The starting design is an antibody Fv modelled against an XRE family transcriptional regulator from Bacillota, possibly just one domain of that protein.

Target: MRNNLRNVRIEKGFKDVEELAGLLGISASYYYKIEQGKRTPSINLAKNIADELDHTVDELFFNNKLDVSSRCQGQSITKEVI

Starting design: VH: QVQLVQSGAEVKKPGSSVKVSCKSSGGSIRNVRTSWVRQAPGQGLDWMGGIIPFFGSIAYAQKFQGRVTISADIFSNTAYMELNSLTSEDTAVYFCARESDGYPPSALAVWGQGTTVTVSS VL: QSALTQPPAVSGTPGQRVTISCSGSDSNDDLDFVNWYQQFPGTAPKLLIYSDNKRSSVVPDRFSGSKSGTSASLAISGLQSEDEAEYYCAADGGEDDEEVFGGGTQLTVL

Here is the predicted structure of the unmutated complex.
Amino acid sequence: MRNNLRNVRIEKGFKDVEELAGLLGISASYYYKIEQGKRTPSINLAKNIADELDHTVDELFFNNKLDVSSRCQGQSITKEVI
Amino acid sequence: QVQLVQSGAEVKKPGSSVKVSCKSSGGSIRNVRTSWVRQAPGQGLDWMGGIIPFFGSIAYAQKFQGRVTISADIFSNTAYMELNSLTSEDTAVYFCARESDGYPPSALAVWGQGTTVTVSS
Amino acid sequence: QSALTQPPAVSGTPGQRVTISCSGSDSNDDLDFVNWYQQFPGTAPKLLIYSDNKRSSVVPDRFSGSKSGTSASLAISGLQSEDEAEYYCAADGGEDDEEVFGGGTQLTVL
């Protein structure tokens, strides 16, 4: 499960995956497989997902700890896990 | 413009290993999946596994799990497939193939010429 | 999908339309990103159709793909003798980045 990807999708208002998948030109089923970690996208698809969600590929697809509530506090992000 | 050139034919004895190379020109292998597909004489296509170097993503078909090792060298732009514990049933043509640079990522748009591996005693 | 089923052979005459089916084994999981490959004897496969219904470059428009639920189809209209080849469907294997090929269909042009 790519939890960062899932959480950001929901926060950006894509509660129903079909809208996001439609913008990406993929099926909702394929998008869910990416989110579940069952499918690794190409870098181009990963970049398009990141652009639609206004995040970086690193934030969404590499196992970085996201603290959404403190993200904008100006505190240095310490990537001690993942 | 992307081309995949594979290493030459191999004749192997049962129990040995083979390592096939797949050099890409005209495009980096870093950002796309390179897959290995084999075809025994008169048989269909059999997906063995694939690698996306950027993600460090390596996948193997369950049938080959434990016998196959797939790797890549970004500096030489070359992917490798090694198959161990060979039997006569591993006699086949081994293809490398890679995704297109666009999406979706699963289509094998470019194929190497194939490498014939013959396993005989 | 753990397996893709294709008929082992189909045939047609020049000028006719033929179809090649590809069926997934899991009725609760629709096929995604079905690709079709053409292979002539002694050569590497060639991508014909990607993303269910999009033609690869330089592929004639008489080749078309479609998908409905757990099934996909390759149609070849205006059949020509040079279309005699083996045809494979491929789709997502469902887990751990696996891919799966169908068993292949030999097309004979009579």

Numbering runs sequentially along each chain, without antibody-specific conventions. The Fv sits across the target's K38–S42 loop and the neighbouring helices. VH F54 and F55 rest on a hydrophobic patch around target I43, F61 and F62, while the third VH loop reaches target N44. An acidic stretch of VL faces target K33, K38 and R39, and VL D32 and F33 lie against target Y30.

All structures and outcomes here are computed predictions, and none has been checked by experiment. Each mutant is compared with the parent sequence, meaning the best design so far.

## Mutant 1

Does VH D101I send predicted binding up, down or nowhere?

Result: Down. The backbone of VH D101 hydrogen-bonds to target N44, whereas isoleucine only grazes that residue. Since isoleucine has the same backbone atoms, its branched side chain may be nudging the loop out of position.

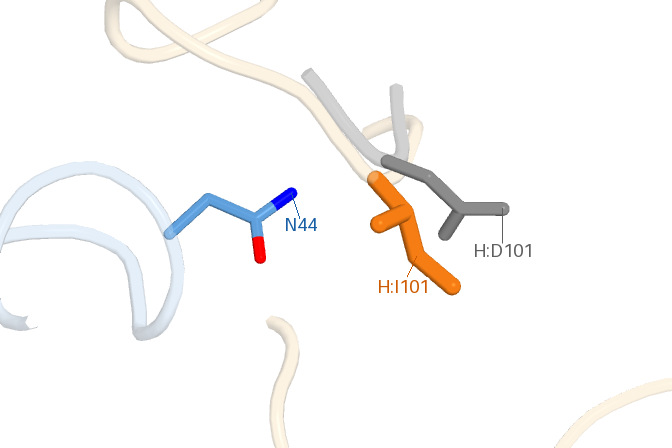
VH D101I beside target N44, with the old side chain in gray, the new one in orange and the target in blue. Only one of the repeated predictions is pictured each time, with dashes for its possible hydrogen bonds; only those that persist from model to model count as bonds in the text.

## Mutant 2

What is the net effect of VH S57N, VH Y103I and VL D32E?

Result: No net effect on predicted binding. VH N57 keeps serine's hydrogen bond to target T40. VH I103 gives up tyrosine's packing on target N44, L45 and N48, and VL E32 keeps the bond to target S27 but leaves Y30. The lost contacts may be dispensable, or offset by VL D92 newly packing against target R39.

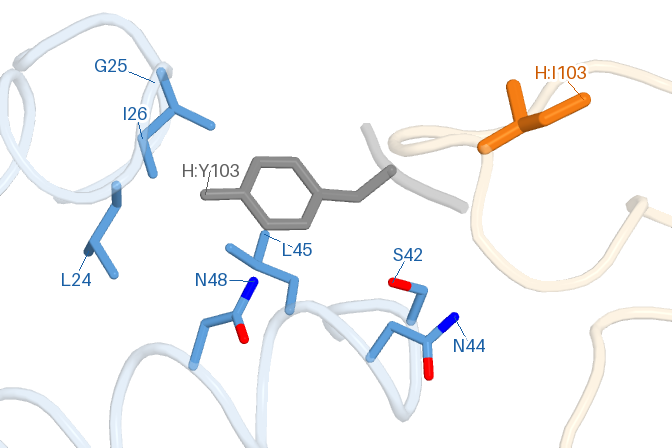
VH Y103I near target N44, L45 and N48.

## Mutant 3

Is VL E95D good or bad news for binding?

Result: Neutral news, by prediction. Both acids lie against target K38, and the shorter aspartate adds a salt bridge. Such pairs often earn little at a protein surface, where water competes for both charges.

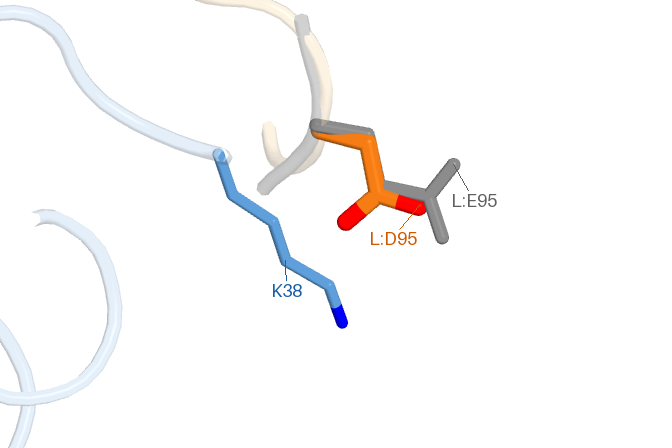
VL E95D next to target K38.

## Mutant 4

Do VH R33S, VL D32S and VL D97R make an upgrade or a downgrade?

Result: A large predicted downgrade, with no reliable docking arrangement. In the parent, VH R33 bonds to the target's T40 backbone, VL D32 to target S27, and VL D97 to target K38, R39 and T40. An arginine beside that basic loop could be repelled, though the three mutations cannot be separated.

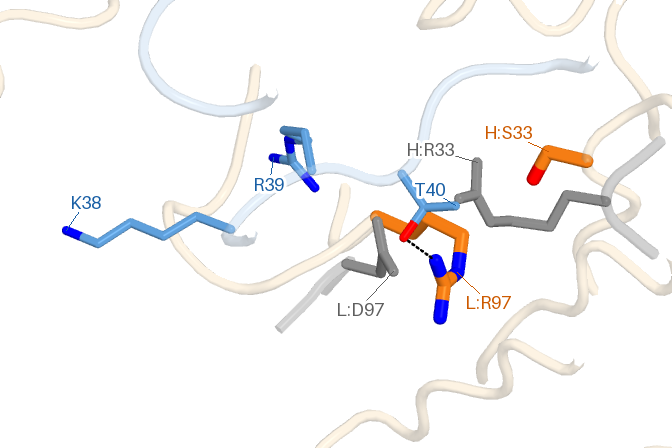
VL D97R and VH R33S around target K38, R39 and T40.

## Mutant 5

Is VH E99H with VH Y103V worth pursuing?

Result: No, it is predicted to bind far worse, and its placement becomes uncertain. VH E99 only brushed target S42, while VH Y103 lay on target N44, L45 and N48. Mutant 2 tolerated losing the tyrosine, so E99 may help shape its own loop, but the contacts do not settle this.

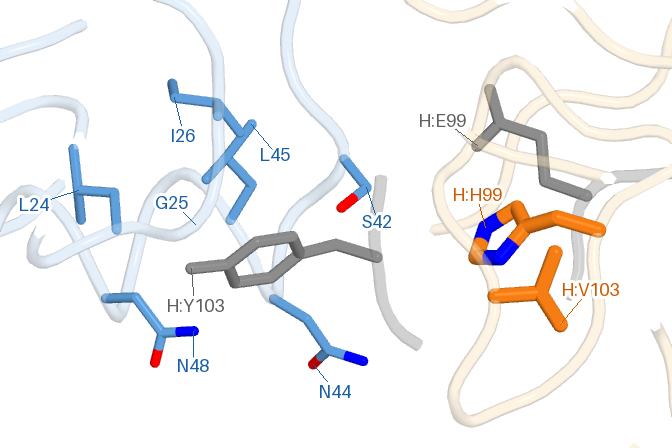
VH Y103V and E99H laid onto the parent's pose, near target S42, N44, L45 and N48.

## Mutant 6

How do VH F54L and VL D97P affect recognition of the target?

Result: Predicted recognition suffers badly, and no convincing complex emerges. Leucine replaces the ring that covered target I43 and F62. Proline removes both the carboxylate and the backbone NH from a residue closely bonded to target K38–T40. Either change could be responsible.

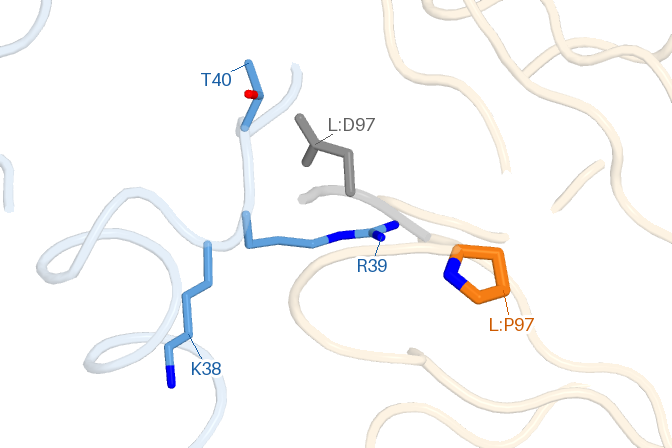
VL D97P laid onto the parent's pose, beside target K38, R39 and T40.

## Mutant 7

Which way does binding move with VH R33A and VH D101Y?

Result: Down, in a prediction that leaves the pose uncertain. Alanine removes a positive charge near target R39, but also the side chain that bonds to the T40 backbone. Tyrosine adds bulk where aspartate met target N44, a position already sensitive in mutant 1.

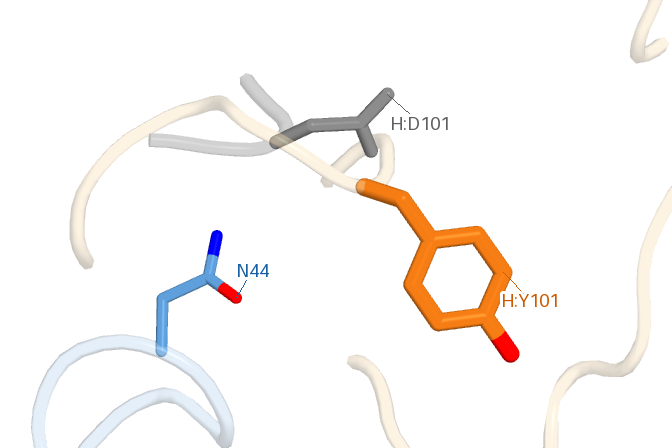
VH D101Y facing target N44.

## Mutant 8

What do VH R33D, F55M and Y103L add up to?

Result: A large net loss in predicted binding, with no dependable pose. Aspartate might seem a better neighbour for target R39, but it lacks arginine's reach and hydrogen-bond donors. The mutant also loses the rings that met target T40, P41, F61 and F62 (VH F55) and N44, L45 and N48 (VH Y103), so the blame cannot be assigned.

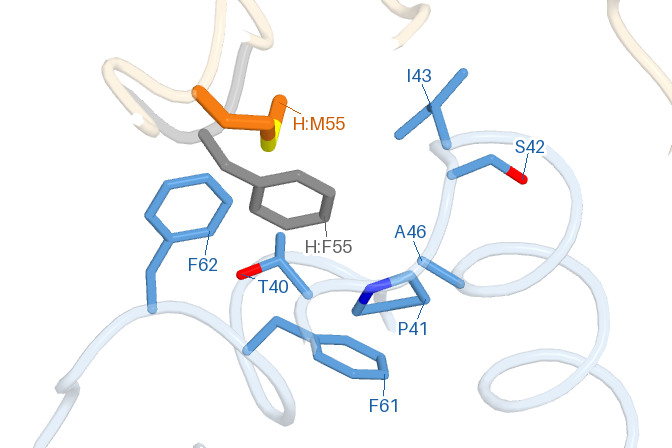
VH F55M laid onto the parent's pose, among target T40, P41, F61 and F62.

## Mutant 9

What is the news on VH P104I, VL F33Y and VL E95D?

Result: Good news: predicted binding rises. VH P104 had no lasting contact, while isoleucine reaches the hydrophobic target I26. VL Y33 leaves I26, stays against target Y30 and gains a hydrogen bond to the S27 backbone. The backbone of VH Y103 also bonds to target S42.

VL D95 hardly meets target K38 here and was neutral alone, so the other two mutations probably matter more. All three enter the parent sequence.

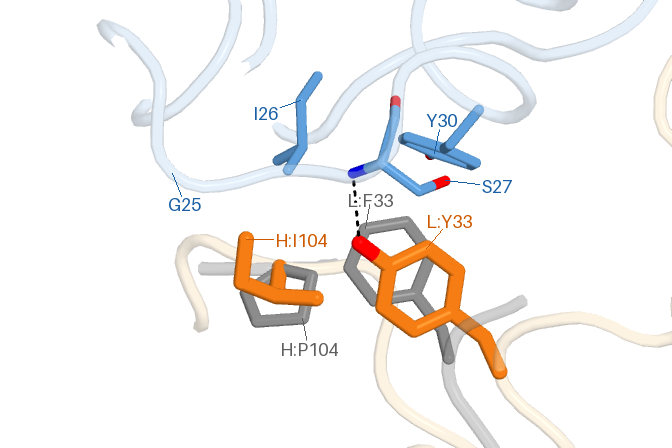
VL F33Y and VH P104I near target I26, S27 and Y30.

## Mutant 10

How do VH R33N, F55L and G102L rate against the new parent?

Result: A steep predicted downgrade, without a trustworthy pose. Asparagine removes the like charge near target R39, but leucine replaces the VH F55 ring in the hydrophobic patch. A second leucine may crowd the spot where the VH G102 backbone bonded to target S42. Their individual costs are unknown.

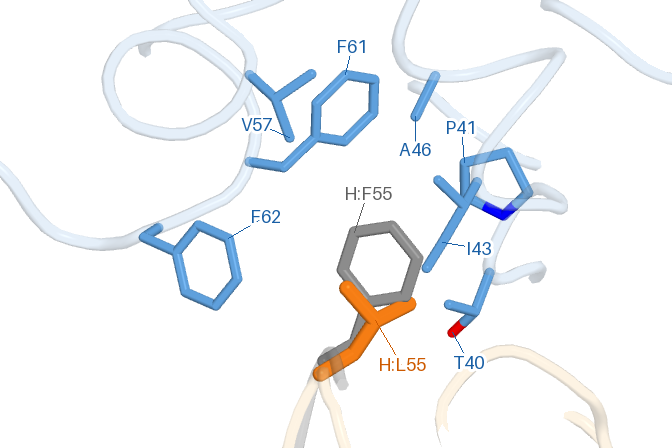
VH F55L laid onto the parent's pose, among target T40, P41, F61 and F62.

## Mutant 11

Is VH F55I worth pursuing on its own?

Result: No, predicted binding is much worse. This single mutation is enough to leave the Fv without a well-defined position. Phenylalanine spans target T40, P41, F61 and F62, and a smaller, branched side chain probably cannot fill that space. The methionine and leucine mutants also fit a need for a broad, flat ring.

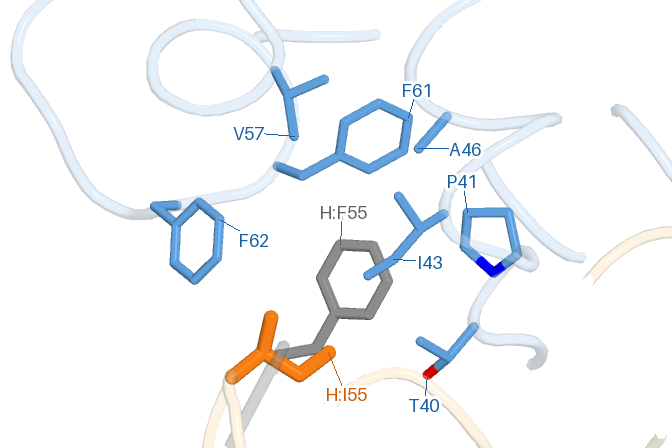
VH F55I laid onto the parent's pose, facing target T40, P41, F61 and F62.

## Mutant 12

What happens to recognition with VL D96G and VL E99T?

Result: Predicted recognition suffers. VL G96 forms a backbone-to-backbone bond with target K38, which aspartate only skimmed in this parent. However, threonine loses the VL E99 salt bridge to target R39, and the VL D97 backbone lets go of R39 too. Removing two acids from this basic region plausibly outweighs the new bond.

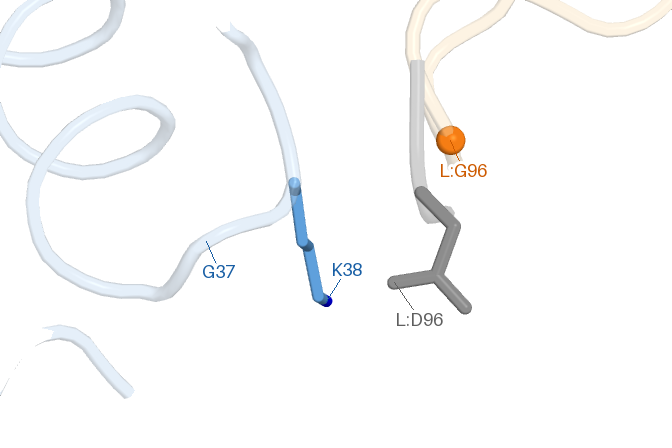
VL D96G alongside target G37 and K38.

## Mutant 13

With VL Y33F and VL D96N, is binding up, down or flat?

Result: Down, according to the model. VL F33 packs against target I26 and Y30 but cannot bond to the S27 backbone, and VH Y103 loses a hydrogen bond to target N48. VL N96 gains a backbone bond to target K38, and VL D32 a salt bridge to K33. The outcome fits a useful tyrosine hydroxyl, although the lost charge at VL 96 could also matter.

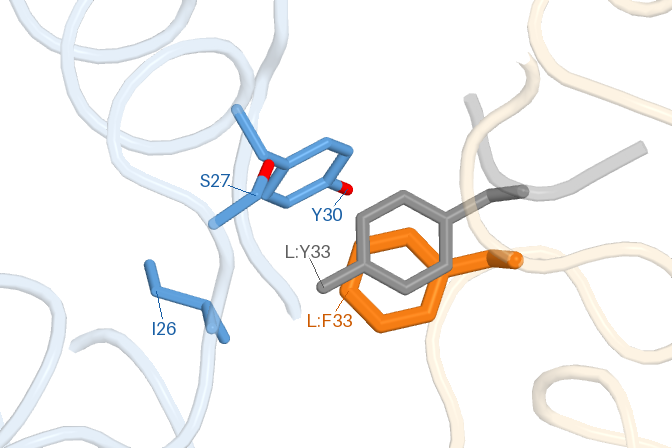
VL Y33F by target I26, S27 and Y30.

## Mutant 14

What is the overall effect of VH Y103D, VL D92L and VL E99L?

Result: A net loss in predicted binding. VH D103 gives up tyrosine's contacts with target L24, N44, L45 and N48, and scarcely reaches S42. VL L92 packs against target Y30 and R39 but forfeits salt bridges to K33 and R39. VL L99 and D97 lose their bridges to R39 as well. Hydrophobic packing seems a poor substitute for charge pairing here, though the lost tyrosine may contribute.

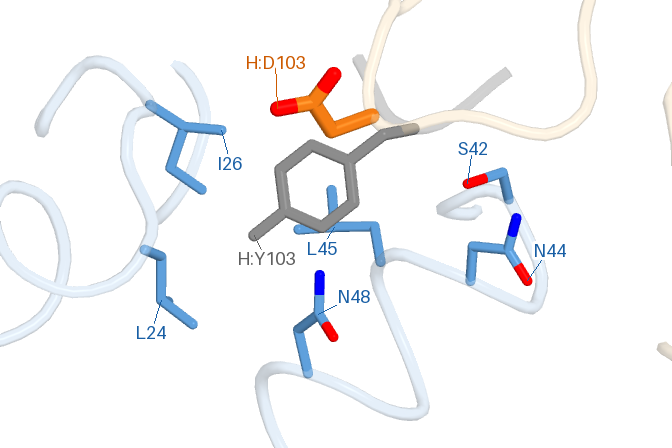
VH Y103D near target L24, S42, N44, L45 and N48.

## Mutant 15

Is VH F54Q welcome or unwelcome news?

Result: Very unwelcome: predicted binding falls sharply. The ring covered target I43 and F62, while glutamine makes only glancing contact with I43. A polar amide is probably a poor match for this greasy surface. VL D97 also loses its salt bridge to target R39, suggesting a wider disturbance.

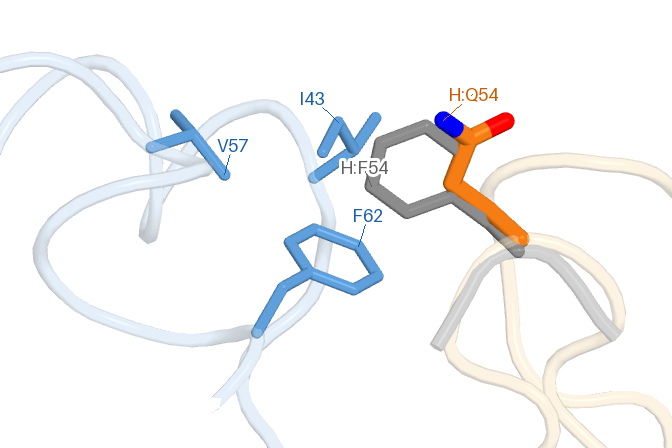
VH F54Q facing target I43, V57 and F62.

## Mutant 16

Is VH I52F a step up, down or sideways?

Result: A predicted step up. Isoleucine packed only against target T40, whereas phenylalanine extends across T40, S42 and I43. The larger ring appears to fill spare room beside VH F54 and F55, and VH Y103 also gains contact with target I26. This mutation joins the parent sequence.

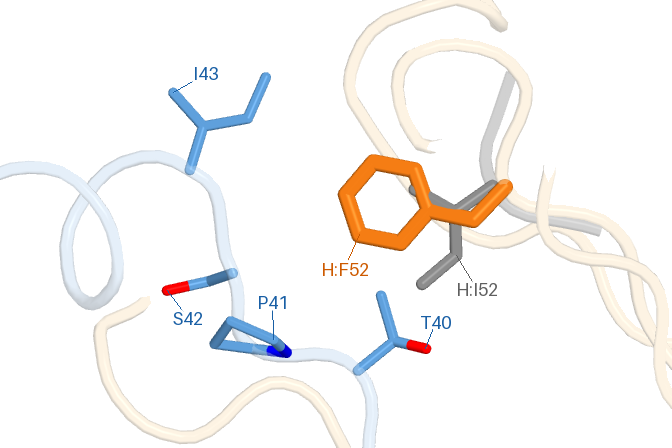
VH I52F over target T40, P41, S42 and I43.

## Mutant 17

Are VH S57K and VH P105L worth pursuing together?

Result: Yes, the pair is predicted to bind better. VH K57 loses serine's hydrogen bond to target T40, and VH L105 trades proline's contacts with target P41 and S42 for Y30. VH I104 now packs against target N44 and L45 and takes over from VH G102 in bonding to S42, while VH Y103 leaves target L24.

Removing proline may let the loop settle differently, but neither mutation is tested alone. Both are kept.

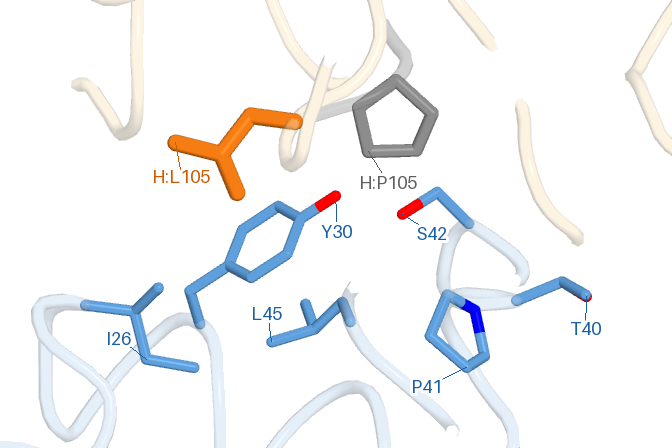
VH P105L near target Y30, P41 and S42.

## What this target wants

Mutant 17 is the best design overall, with a confidently modelled interface and far better predicted binding than the start. It carries VH I52F, S57K, P104I and P105L, plus VL F33Y and E95D.

Final design: VH: QVQLVQSGAEVKKPGSSVKVSCKSSGGSIRNVRTSWVRQAPGQGLDWMGGIFPFFGKIAYAQKFQGRVTISADIFSNTAYMELNSLTSEDTAVYFCARESDGYILSALAVWGQGTTVTVSS VL: QSALTQPPAVSGTPGQRVTISCSGSDSNDDLDYVNWYQQFPGTAPKLLIYSDNKRSSVVPDRFSGSKSGTSASLAISGLQSEDEAEYYCAADGGDDDEEVFGGGTQLTVL

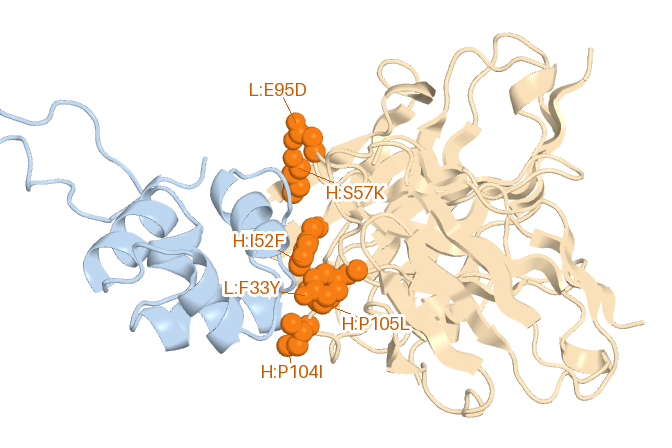
The final complex, with the target in pale blue, the binder in pale orange and side chains that differ from the start as orange spheres.

The predictions favor aromatic rings at VH 52, 54 and 55, covering target T40–I43 and the patch formed with V57, F61 and F62. Single mutations support all three positions, making this the clearest lesson. With less certainty, they favor hydrophobic residues at VH 104 and 105, against target L45 and Y30, and tyrosine at VL 33 to bond with the S27 backbone.

The target's basic side appears to want acids, notably VL D92 for target K33 and R39, and VL D97 for R39 and its network of bonds along K38–T40. Either acid serves at VL 95. VH D101 is worth keeping beside target N44. So, tentatively, is VH R33, despite its like charge near target R39: every mutant replacing it fares worse, though always with other changes.

The predictions argue against shrinking the VH 54 and 55 rings or making them polar, stripping acids from the third VL loop, and placing arginine or proline at VL 97. An extra salt bridge or hydrogen bond does not by itself guarantee better predicted binding.